# Swapping residues in a nanobody against an HdeA/HdeB family protein

The target was an HdeA/HdeB family protein from Asticcacaulis. The site was a mostly helical surface that mixed hydrophobic side chains with polar and charged ones.

Target sequence: MFGRLVMGMMLVAGAAQAQTAVPPAPVPQSSKQELEEFAKGCAAVYLMAADTAKGDDLSQAMVRGASTVDYYRQSTGLTAEQVNQAITDMRDRLTERLARNPQPSLKELRANCDAAFSRAGG

Starting nanobody (VHH): QVQLVESGGGLVQAGGSLRLSCAASGSDFSRMTFGWYRQAPGKQRELVAAITGGGNTVYADSVKGRFTLSRDNAKNTVYLQMNSLKPEDTAVYYCNVQARGAYWGQGTQVTVSS

Computed backbone of the complex, before any changes:
């Protein structure tokens, strides 16, 4: 459920913010709140993945993580401190969940996040 | 809460060197993954280098062999040593901790004259 939301909005929003103009958000069937929860989760997943990643995989986790955090901040309107707290809390929850039940794995959770970056995931 | 302070920028001639510092406040520094990014006028911000808590590093192709990223856990500081600087390295450089302070503060200006 958590990793099933369409992430095209995040990719589009991140790209537009970084390069040109903000395009219209994609109109998925997901609510704004559902997309924000997915983004918070993916930001935490990229944070955790970066801890053990290397080479191009580390570079991708850093770039996608930053884009995901920027989307979450812009969509929620939260301060940087509030965003940091929310993502840190999510990371701590995911860390505890993985220690108790390793499925779905961090790799699987990341794959769901990467799929939202459809152009980059190629 | 984590706060980051970038420093060490300045004006330097091509071929010269600078060392940027990113001082972090807060606990858990040794597990943090840090990234240095740069943004030149009219350009997209790009990742320059990153270092994990475990010491793994990655560099943009344009800086490989010239830039070295290191961390000093005793000082809660990450360093970017920039050697053989070129005019195209001119940018504002930002330090960021992924997800723990998605702050894009003022950064530190690096200007490389020919």
């Amino acid at each position: 459920m958590f990793g099933r939301l369409v992430m095209g909005m995040m990719l589009v929003a991140g790209a537009a913010q970084a390069q040109t103009a903000v395009p219209p958000a994609p109109v998925p069937q997901s609510s704004k709140q559902e997309l924000e929860e997915f983004a918070k989760g993916c930001a935490a997943v990229y944070l955790m993945a970066a801890d053990t990643a290397k080479g191009d995989d580390l570079s991708q986790a850093m770039v996608r993580g930053a884009s995901t955090v920027d989307y979450y901040r812009q969509s929620t309107g939260l301060t940087a401190e509030q965003v940091n707290q929310a993502i840190t809390d999510m990371r701590d929850r995911l860390t505890e969940r993985l220690a108790r039940n390793p499925q779905p794995s961090l790799k699987e959770l990341r794959a769901n996040c990467d799929a939202a970056f459809s152009r980059a995931g190629g | 809460q984590v706060q980051l302070v970038e420093s060490g920028g300045g004006l330097v001639q091509a071929g010269g060197s600078l060392r940027l510092s990113c001082a972090a406040s807060g606990s858990d520094f040794s597990r943090m993954t840090f990234g240095w990014y740069r943004q030149a006028p009219g350009k997209q911000r790009e990742l320059v280098a990153a270092i994990t808590g475990g010491g793994n590093t990655v560099y943009a192709d344009s800086v490989k062999g010239r830039f070295t990223l290191s961390r000093d856990n005793a000082k809660n500081t990450v360093y970017l040593q920039m050697n053989s600087l070129k005019p195209e390295d001119t940018a504002v450089y930002y330090c960021n901790v992924q997800a723990r302070g998605a702050y894009w503060g003022q950064g530190t200006q690096v200007t490389v004259s020919s």

All structures and binding changes here came from computation, with nothing measured. Numbering runs sequentially along each chain, without an antibody scheme.

In the starting model, the binder's Thr33, Leu47, Ala50 and Gln98 gathered around target Met62. CDR2 lay along target Lys54 to Ser59, while CDR3 reached target Ala80 and Asn84. This nanobody served as the first lead.

## Design 1: Thr52Val/Ala99Ile

The predicted affinity with Thr52Val/Ala99Ile trailed that of the current lead. Binder Thr52 had rested against target Leu58, and binder Ala99 against target Leu47, but the variant could not be placed reliably. Either the lost hydroxyl in CDR2 or the added bulk in CDR3 could have been responsible.

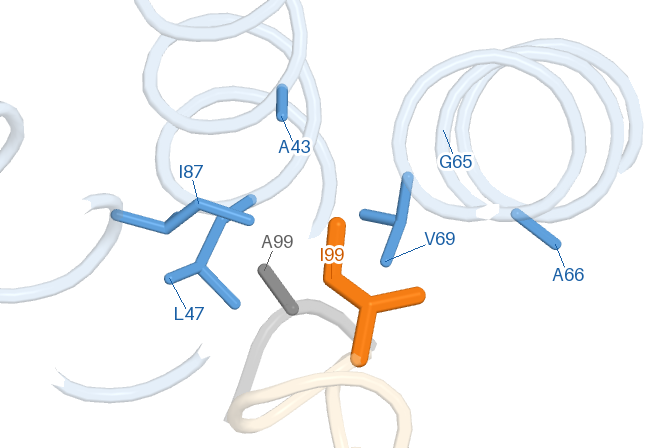
Ala99Ile is shown with the old side chain in gray, the new one in orange, and target residues including Leu47, Val69 and Ile87 in blue. The close-ups each come from a single predicted structure, whose polar contacts are dashed; the discussion ignores those that don't recur across predictions.

## Design 2: Gln98Asn

Next came Gln98Asn, which left predicted binding about the same. The shorter CDR3 amide still touched target Leu47 and Met62, but lost glutamine's hydrogen bonds to the backbone of target Tyr46 and Ala61. Binder Trp104 picked up a contact with target Ala66, perhaps compensating. The starting nanobody remained the lead.

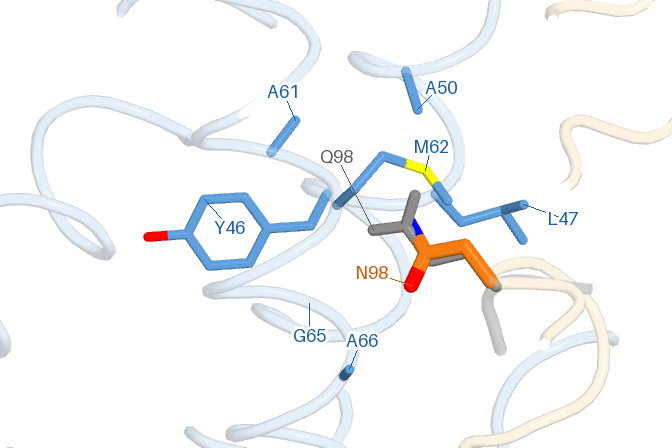
Gln98Asn is shown with target Tyr46, Leu47, Ala61 and Met62.

## Design 3: Ala50Ser/Val58Pro/Ala99Val

So here's the deal with Ala50Ser/Val58Pro/Ala99Val: it was predicted to bind far worse, and no dependable pose emerged. Binder Ala50 had touched target Met62, binder Val58 had covered target Gly55, Leu58 and Ser59, and binder Ala99 had met target Leu47. Proline may have distorted its strand, though the swaps could not be separated.

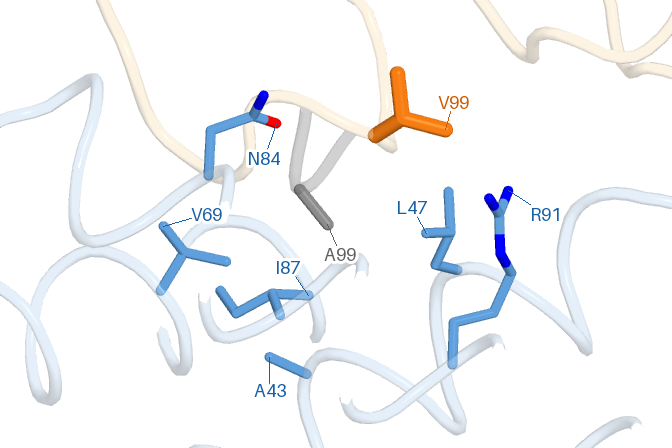
Ala99Val is overlaid on the earlier pose, near target Leu47, Ile87 and Arg91.

## Design 4: Gly35Tyr/Gly101Gln

Modelled binding after Gly35Tyr/Gly101Gln was sharply reduced. Binder Gly35 had only grazed target Met62, and binder Gly101 had no steady partner. The variant's placement was uncertain, but glycines can provide clearance or backbone freedom that larger residues take away.

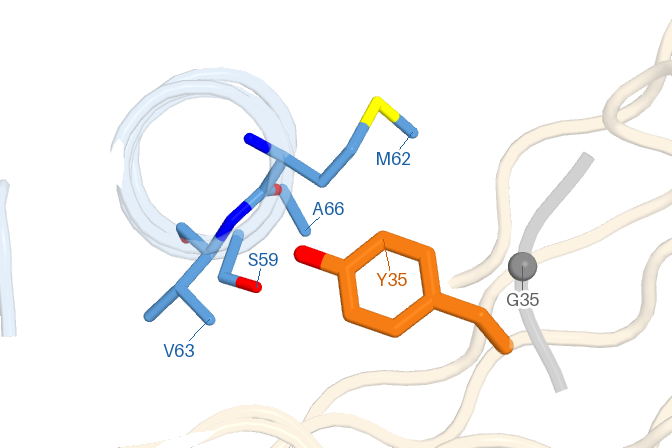
Gly35Tyr is shown with target Ser59, Met62, Val63 and Ala66.

## Design 5: Gly55Asp/Asn56Asp/Ala102Ser

With Gly55Asp/Asn56Asp/Ala102Ser in place, the nanobody was expected to bind better. Binder Asp55 found no steady partner, while binder Asp56 kept the contact with target Lys54, whose positive charge plausibly suited it. Binder Ala102 had skimmed target Val69 and Arg73, whereas Ser102 made a backbone hydrogen bond to target Asn84.

The pose also shifted. Binder Arg100, previously near the like charge of target Arg91, now lay against target Thr88 and formed a salt bridge with target Asp92. Binder Ala99 traded its contact with target Leu47 for a backbone hydrogen bond to target Arg91, and binder Gln98 let go of target Ala61 and Met62. No single swap could take the credit, and all three were carried forward.

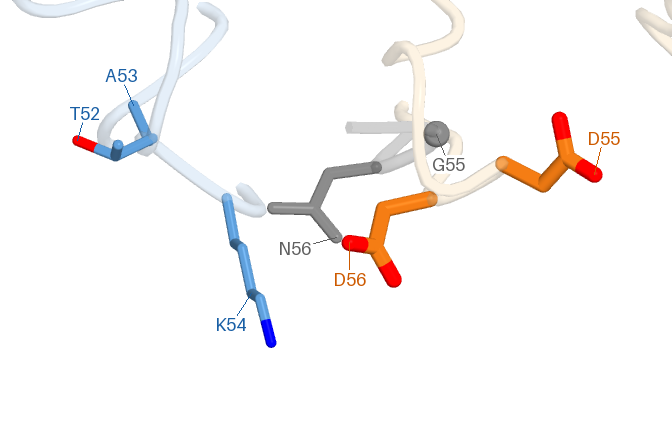
Asn56Asp and Gly55Asp are shown with target Thr52, Ala53 and Lys54.

## Design 6: Asp56Ala

The binder bearing Asp56Ala fell far short of the current lead in the predictions. Aspartate had leaned on target Lys54, and with alanine there was no convincing pose. This lone swap suggested that the lysine wanted a polar or acidic neighbour with more reach than a methyl group.

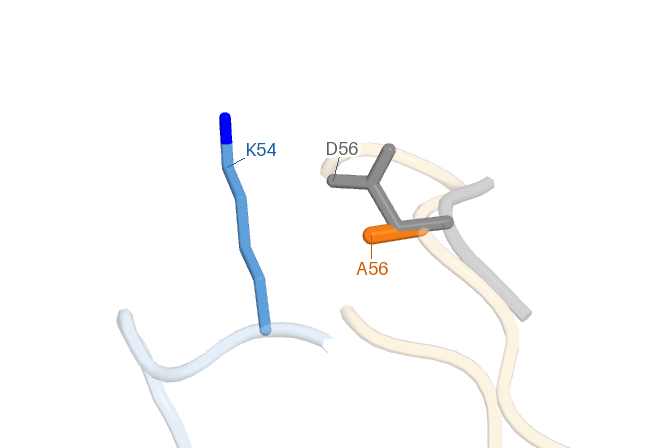
Asp56Ala is shown beside target Lys54.

## Design 7: Arg100Val

The computed affinity with Arg100Val lagged far behind the current lead's. Valine touched target Asn84 but gave up arginine's contact with target Thr88 and its salt bridge to target Asp92. New contacts elsewhere, with target Glu81, Met62 and Val69, did not make up the difference, so the long, positive side chain probably mattered.

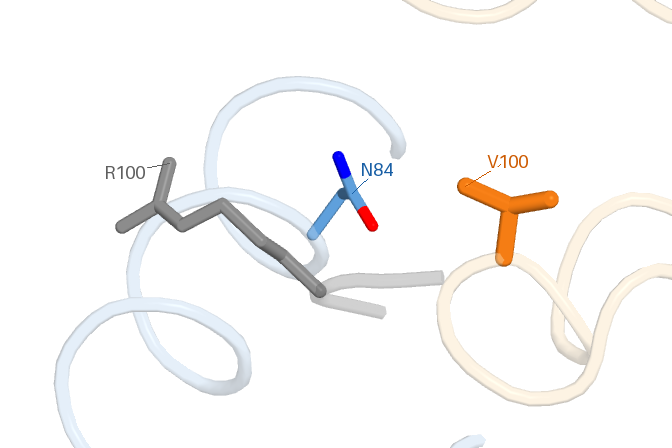
Arg100Val is shown near target Asn84, with the old binder overlaid on the new pose.

## Design 8: Thr52Ile/Asp56Glu/Ser102Ala

Here Thr52Ile/Asp56Glu/Ser102Ala was examined, and predicted binding was greatly diminished. The replaced residues had met target Leu58, Lys54 and Asn84, respectively. Glutamate preserved the negative charge, but with three swaps and no trustworthy pose, the cause stayed open.

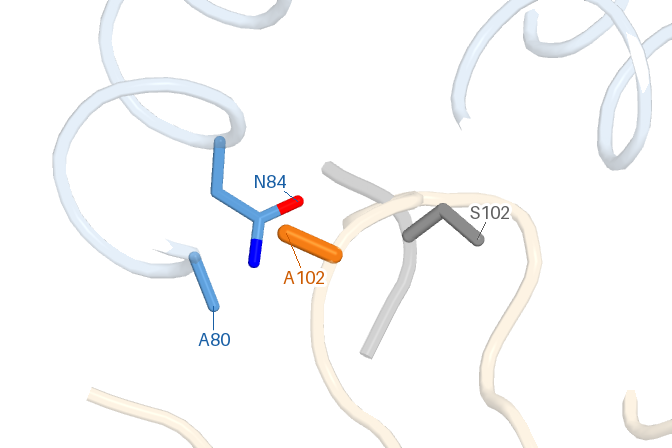
Ser102Ala is overlaid on the earlier pose, near target Ala80 and Asn84.

## Design 9: Phe34Asp/Gly101Thr

As for Phe34Asp/Gly101Thr, it bound far worse in the model and had no well-defined placement. Binder Phe34 had only brushed target Met62, as binder Gly101 had target Leu47, Asn84 and Thr88. The residue at the phenylalanine's position usually faces the nanobody core, so a charge there may have disturbed the fold.

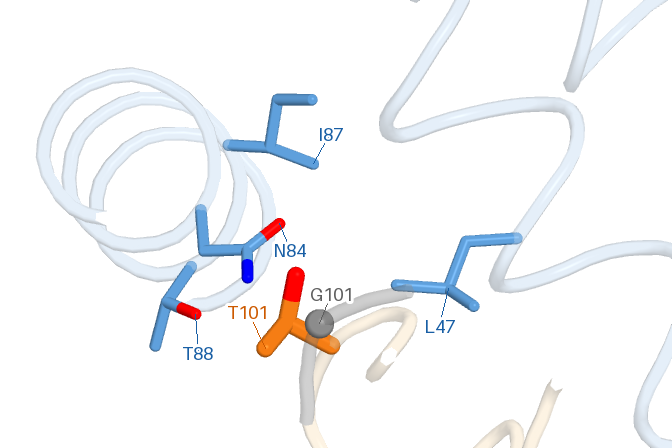
Gly101Thr is shown with target Leu47, Asn84, Ile87 and Thr88.

## Design 10: Phe34Trp/Gly101Leu

Binding after Phe34Trp/Gly101Leu was predicted to be reduced. Both positions remained marginal contacts, but the nanobody moved. Binder Thr33 gained a hydrogen bond to the backbone of target Ala50, while CDR3 lost its hydrogen bond to target Arg91 and its salt bridge to target Asp92. The added bulk may have pushed the loop off those partners.

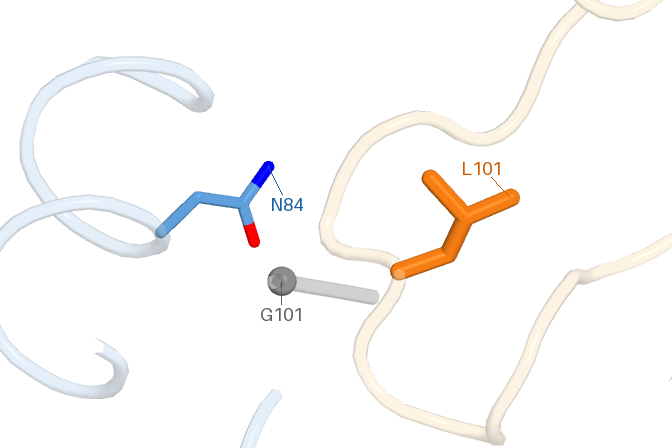
Gly101Leu is shown near target Asn84, with the old binder overlaid on the new pose.

## Design 11: Val58Ser

Once Val58Ser was made, the nanobody was expected to bind better. Serine kept valine's contacts with target Gly55 and Leu58, and added hydrogen bonds to the target's Gly55 backbone and Ser59. A small hydroxyl seemed to suit these polar groups, which valine's side chain could not satisfy. Binder Ala50 also reached target Leu58, and binder Gln98 regained target Met62. This became the current lead.

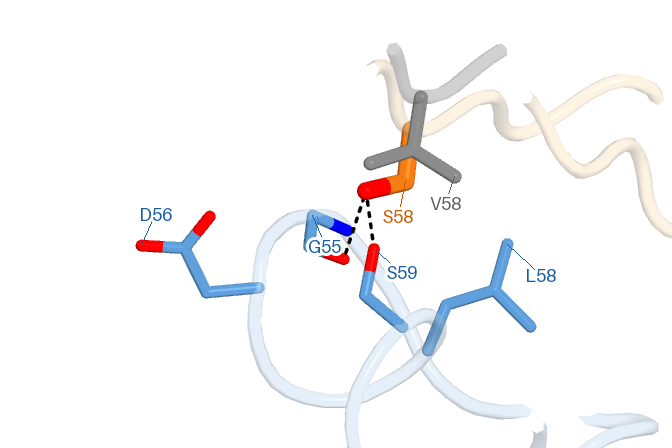
Val58Ser is shown with target Gly55, Asp56, Leu58 and Ser59.

## Design 12: Ala50Ile/Ile51Tyr/Ser102His

The binder bearing Ala50Ile/Ile51Tyr/Ser102His badly underperformed the current lead in predicted binding. Binder Ala50 had nestled against target Leu58 and Met62, binder Ile51 had grazed that leucine, and the backbone of binder Ser102 had bonded to target Asn84. All three grew, so crowding was plausible, though no reliable pose confirmed it.

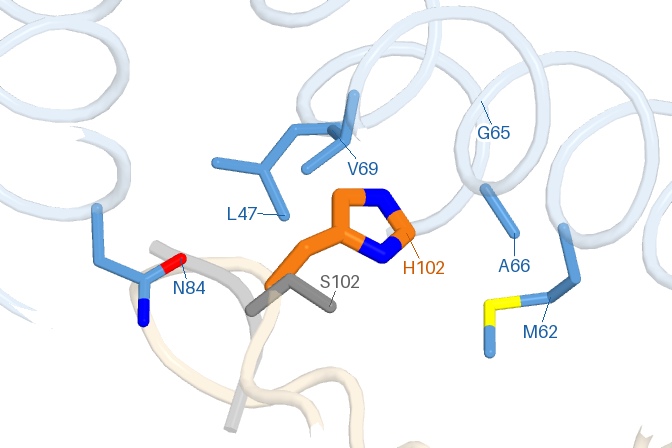
Ser102His is shown with target residues including Leu47, Val69 and Asn84.

## Design 13: Gly101Asp

The modelled affinity conferred by Gly101Asp was far below the current lead's. Like glycine, aspartate made little contact, just skimming target Asn84. However, binder Arg100 lost both its packing and its backbone hydrogen bond with target Thr88, and binder Arg45 lost a salt bridge to target Asp70. Glycine probably allowed a loop shape on which other contacts depended.

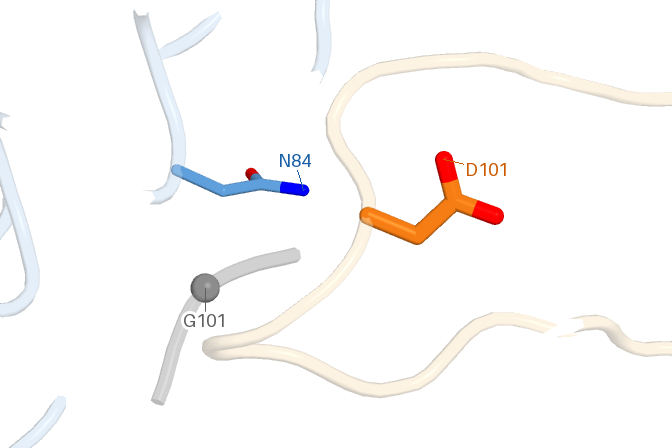
Gly101Asp is shown near target Asn84, with the old binder overlaid on the new pose.

## Design 14: Arg31Leu/Ser58Leu/Tyr103Trp

When Arg31Leu/Ser58Leu/Tyr103Trp was examined, computed binding dropped steeply and the pose was unresolved. Binder Arg31 had lightly touched target Asp51, and binder Tyr103 had rested on target Asn84. Leucine could not supply the side-chain hydrogen bonds of binder Ser58, a likely cost, though the other swaps may have contributed.

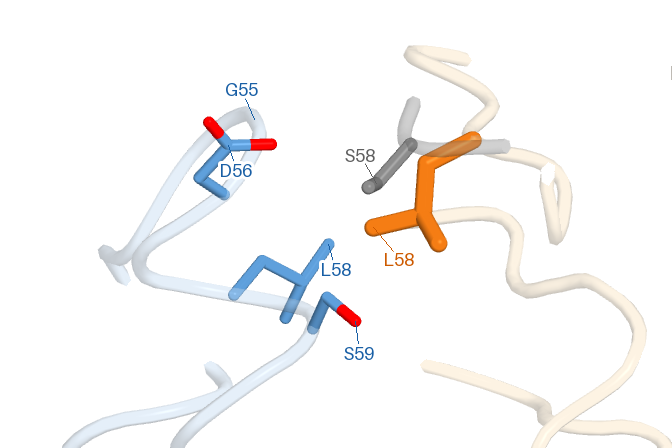
Ser58Leu is shown with target Gly55, Asp56, Leu58 and Ser59.

## Design 15: Gln98Asn/Ala99Ser

Here's how Gln98Asn/Ala99Ser went: it was predicted to bind better, and both swaps were kept. Binder Asn98 retained the contacts with target Leu47 and Met62, and binder Ser99 retained the backbone hydrogen bond to target Arg91, so the contacts did not explain the gain. Gln98Asn alone had been neutral, but on a different lead, which left the credit unassigned.

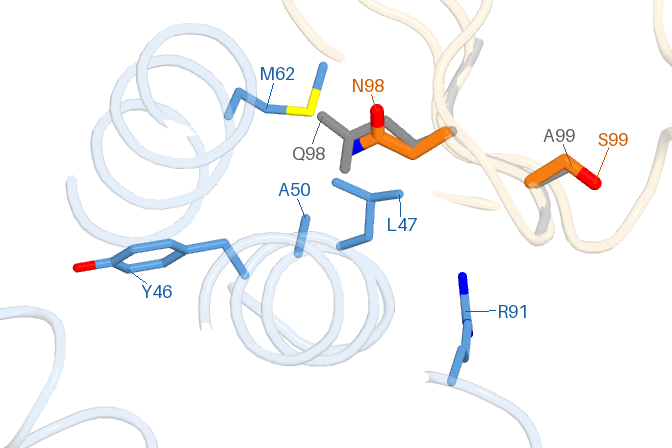
Gln98Asn and Ala99Ser are shown with target residues including Leu47, Met62 and Arg91.

## Design 16: Thr33Asn

Predicted binding after Thr33Asn was essentially unchanged. This CDR1 position kept its hydrogen bond to target Asp51 and moved its packing from target Met62 to target Ala50, while binder Ser58 lost its bond to the backbone of target Gly55. Either polar side chain appeared to serve, and the swap was not carried forward.

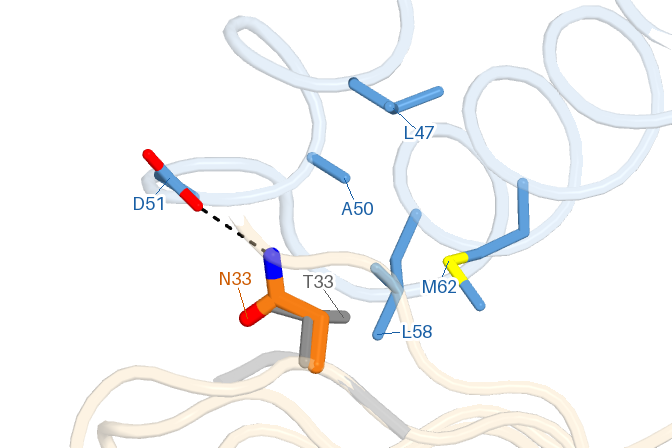
Thr33Asn is shown with target residues including Ala50, Asp51 and Met62.

## Gly55Asp/Asn56Asp/Val58Ser/Gln98Asn/Ala99Ser/Ala102Ser

Design 15, carrying these six swaps, was the best overall. Its interface was modelled with confidence, and it was predicted to bind far better than the starting nanobody.

Final sequence: QVQLVESGGGLVQAGGSLRLSCAASGSDFSRMTFGWYRQAPGKQRELVAAITGGDDTSYADSVKGRFTLSRDNAKNTVYLQMNSLKPEDTAVYYCNVNSRGSYWGQGTQVTVSS

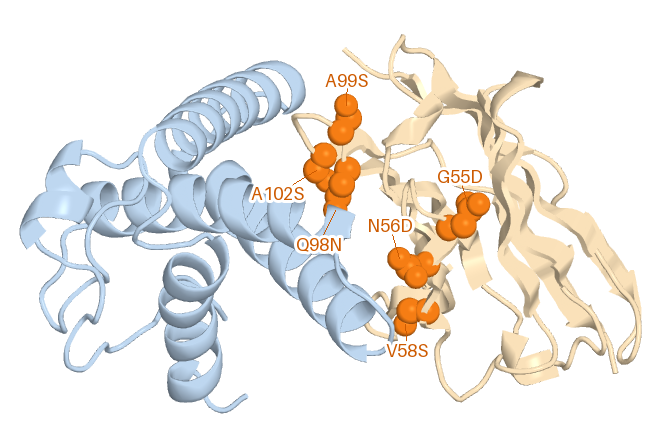
The whole final complex is shown with the target in pale blue, the binder in pale orange, and the side chains that differ from the start as orange spheres.

## What this target wants from a binder

The predictions favored a hydrophobic centre ringed by polar contacts. The binder's Thr33, Leu47, Ala50 and Asn98 surrounded target Met62, while its Ala50 and Thr52 covered target Leu58. In the framework, Tyr37 bonded to the backbone of target Met62, and Arg45 paired with target Asp70.

The clearest preferences on the binder were aspartate at 56 beside target Lys54, serine at 58 for target Gly55 and Ser59, arginine at 100 for target Asp92, and glycine at 101. Binder position 33 accepted threonine or asparagine opposite target Asp51. Serines at binder positions 99 and 102 accompanied predicted gains and bonded through their backbones to target Arg91 and Asn84, though neither was tested alone.

The predictions argued against trimming binder Asp56 or Arg100 to small hydrophobic residues, and against giving binder Gly101 a side chain. Less certainly, because those swaps came in groups, they also disfavored replacing binder Phe34 or putting bulkier hydrophobic residues at binder positions 50, 52, 58 and 99.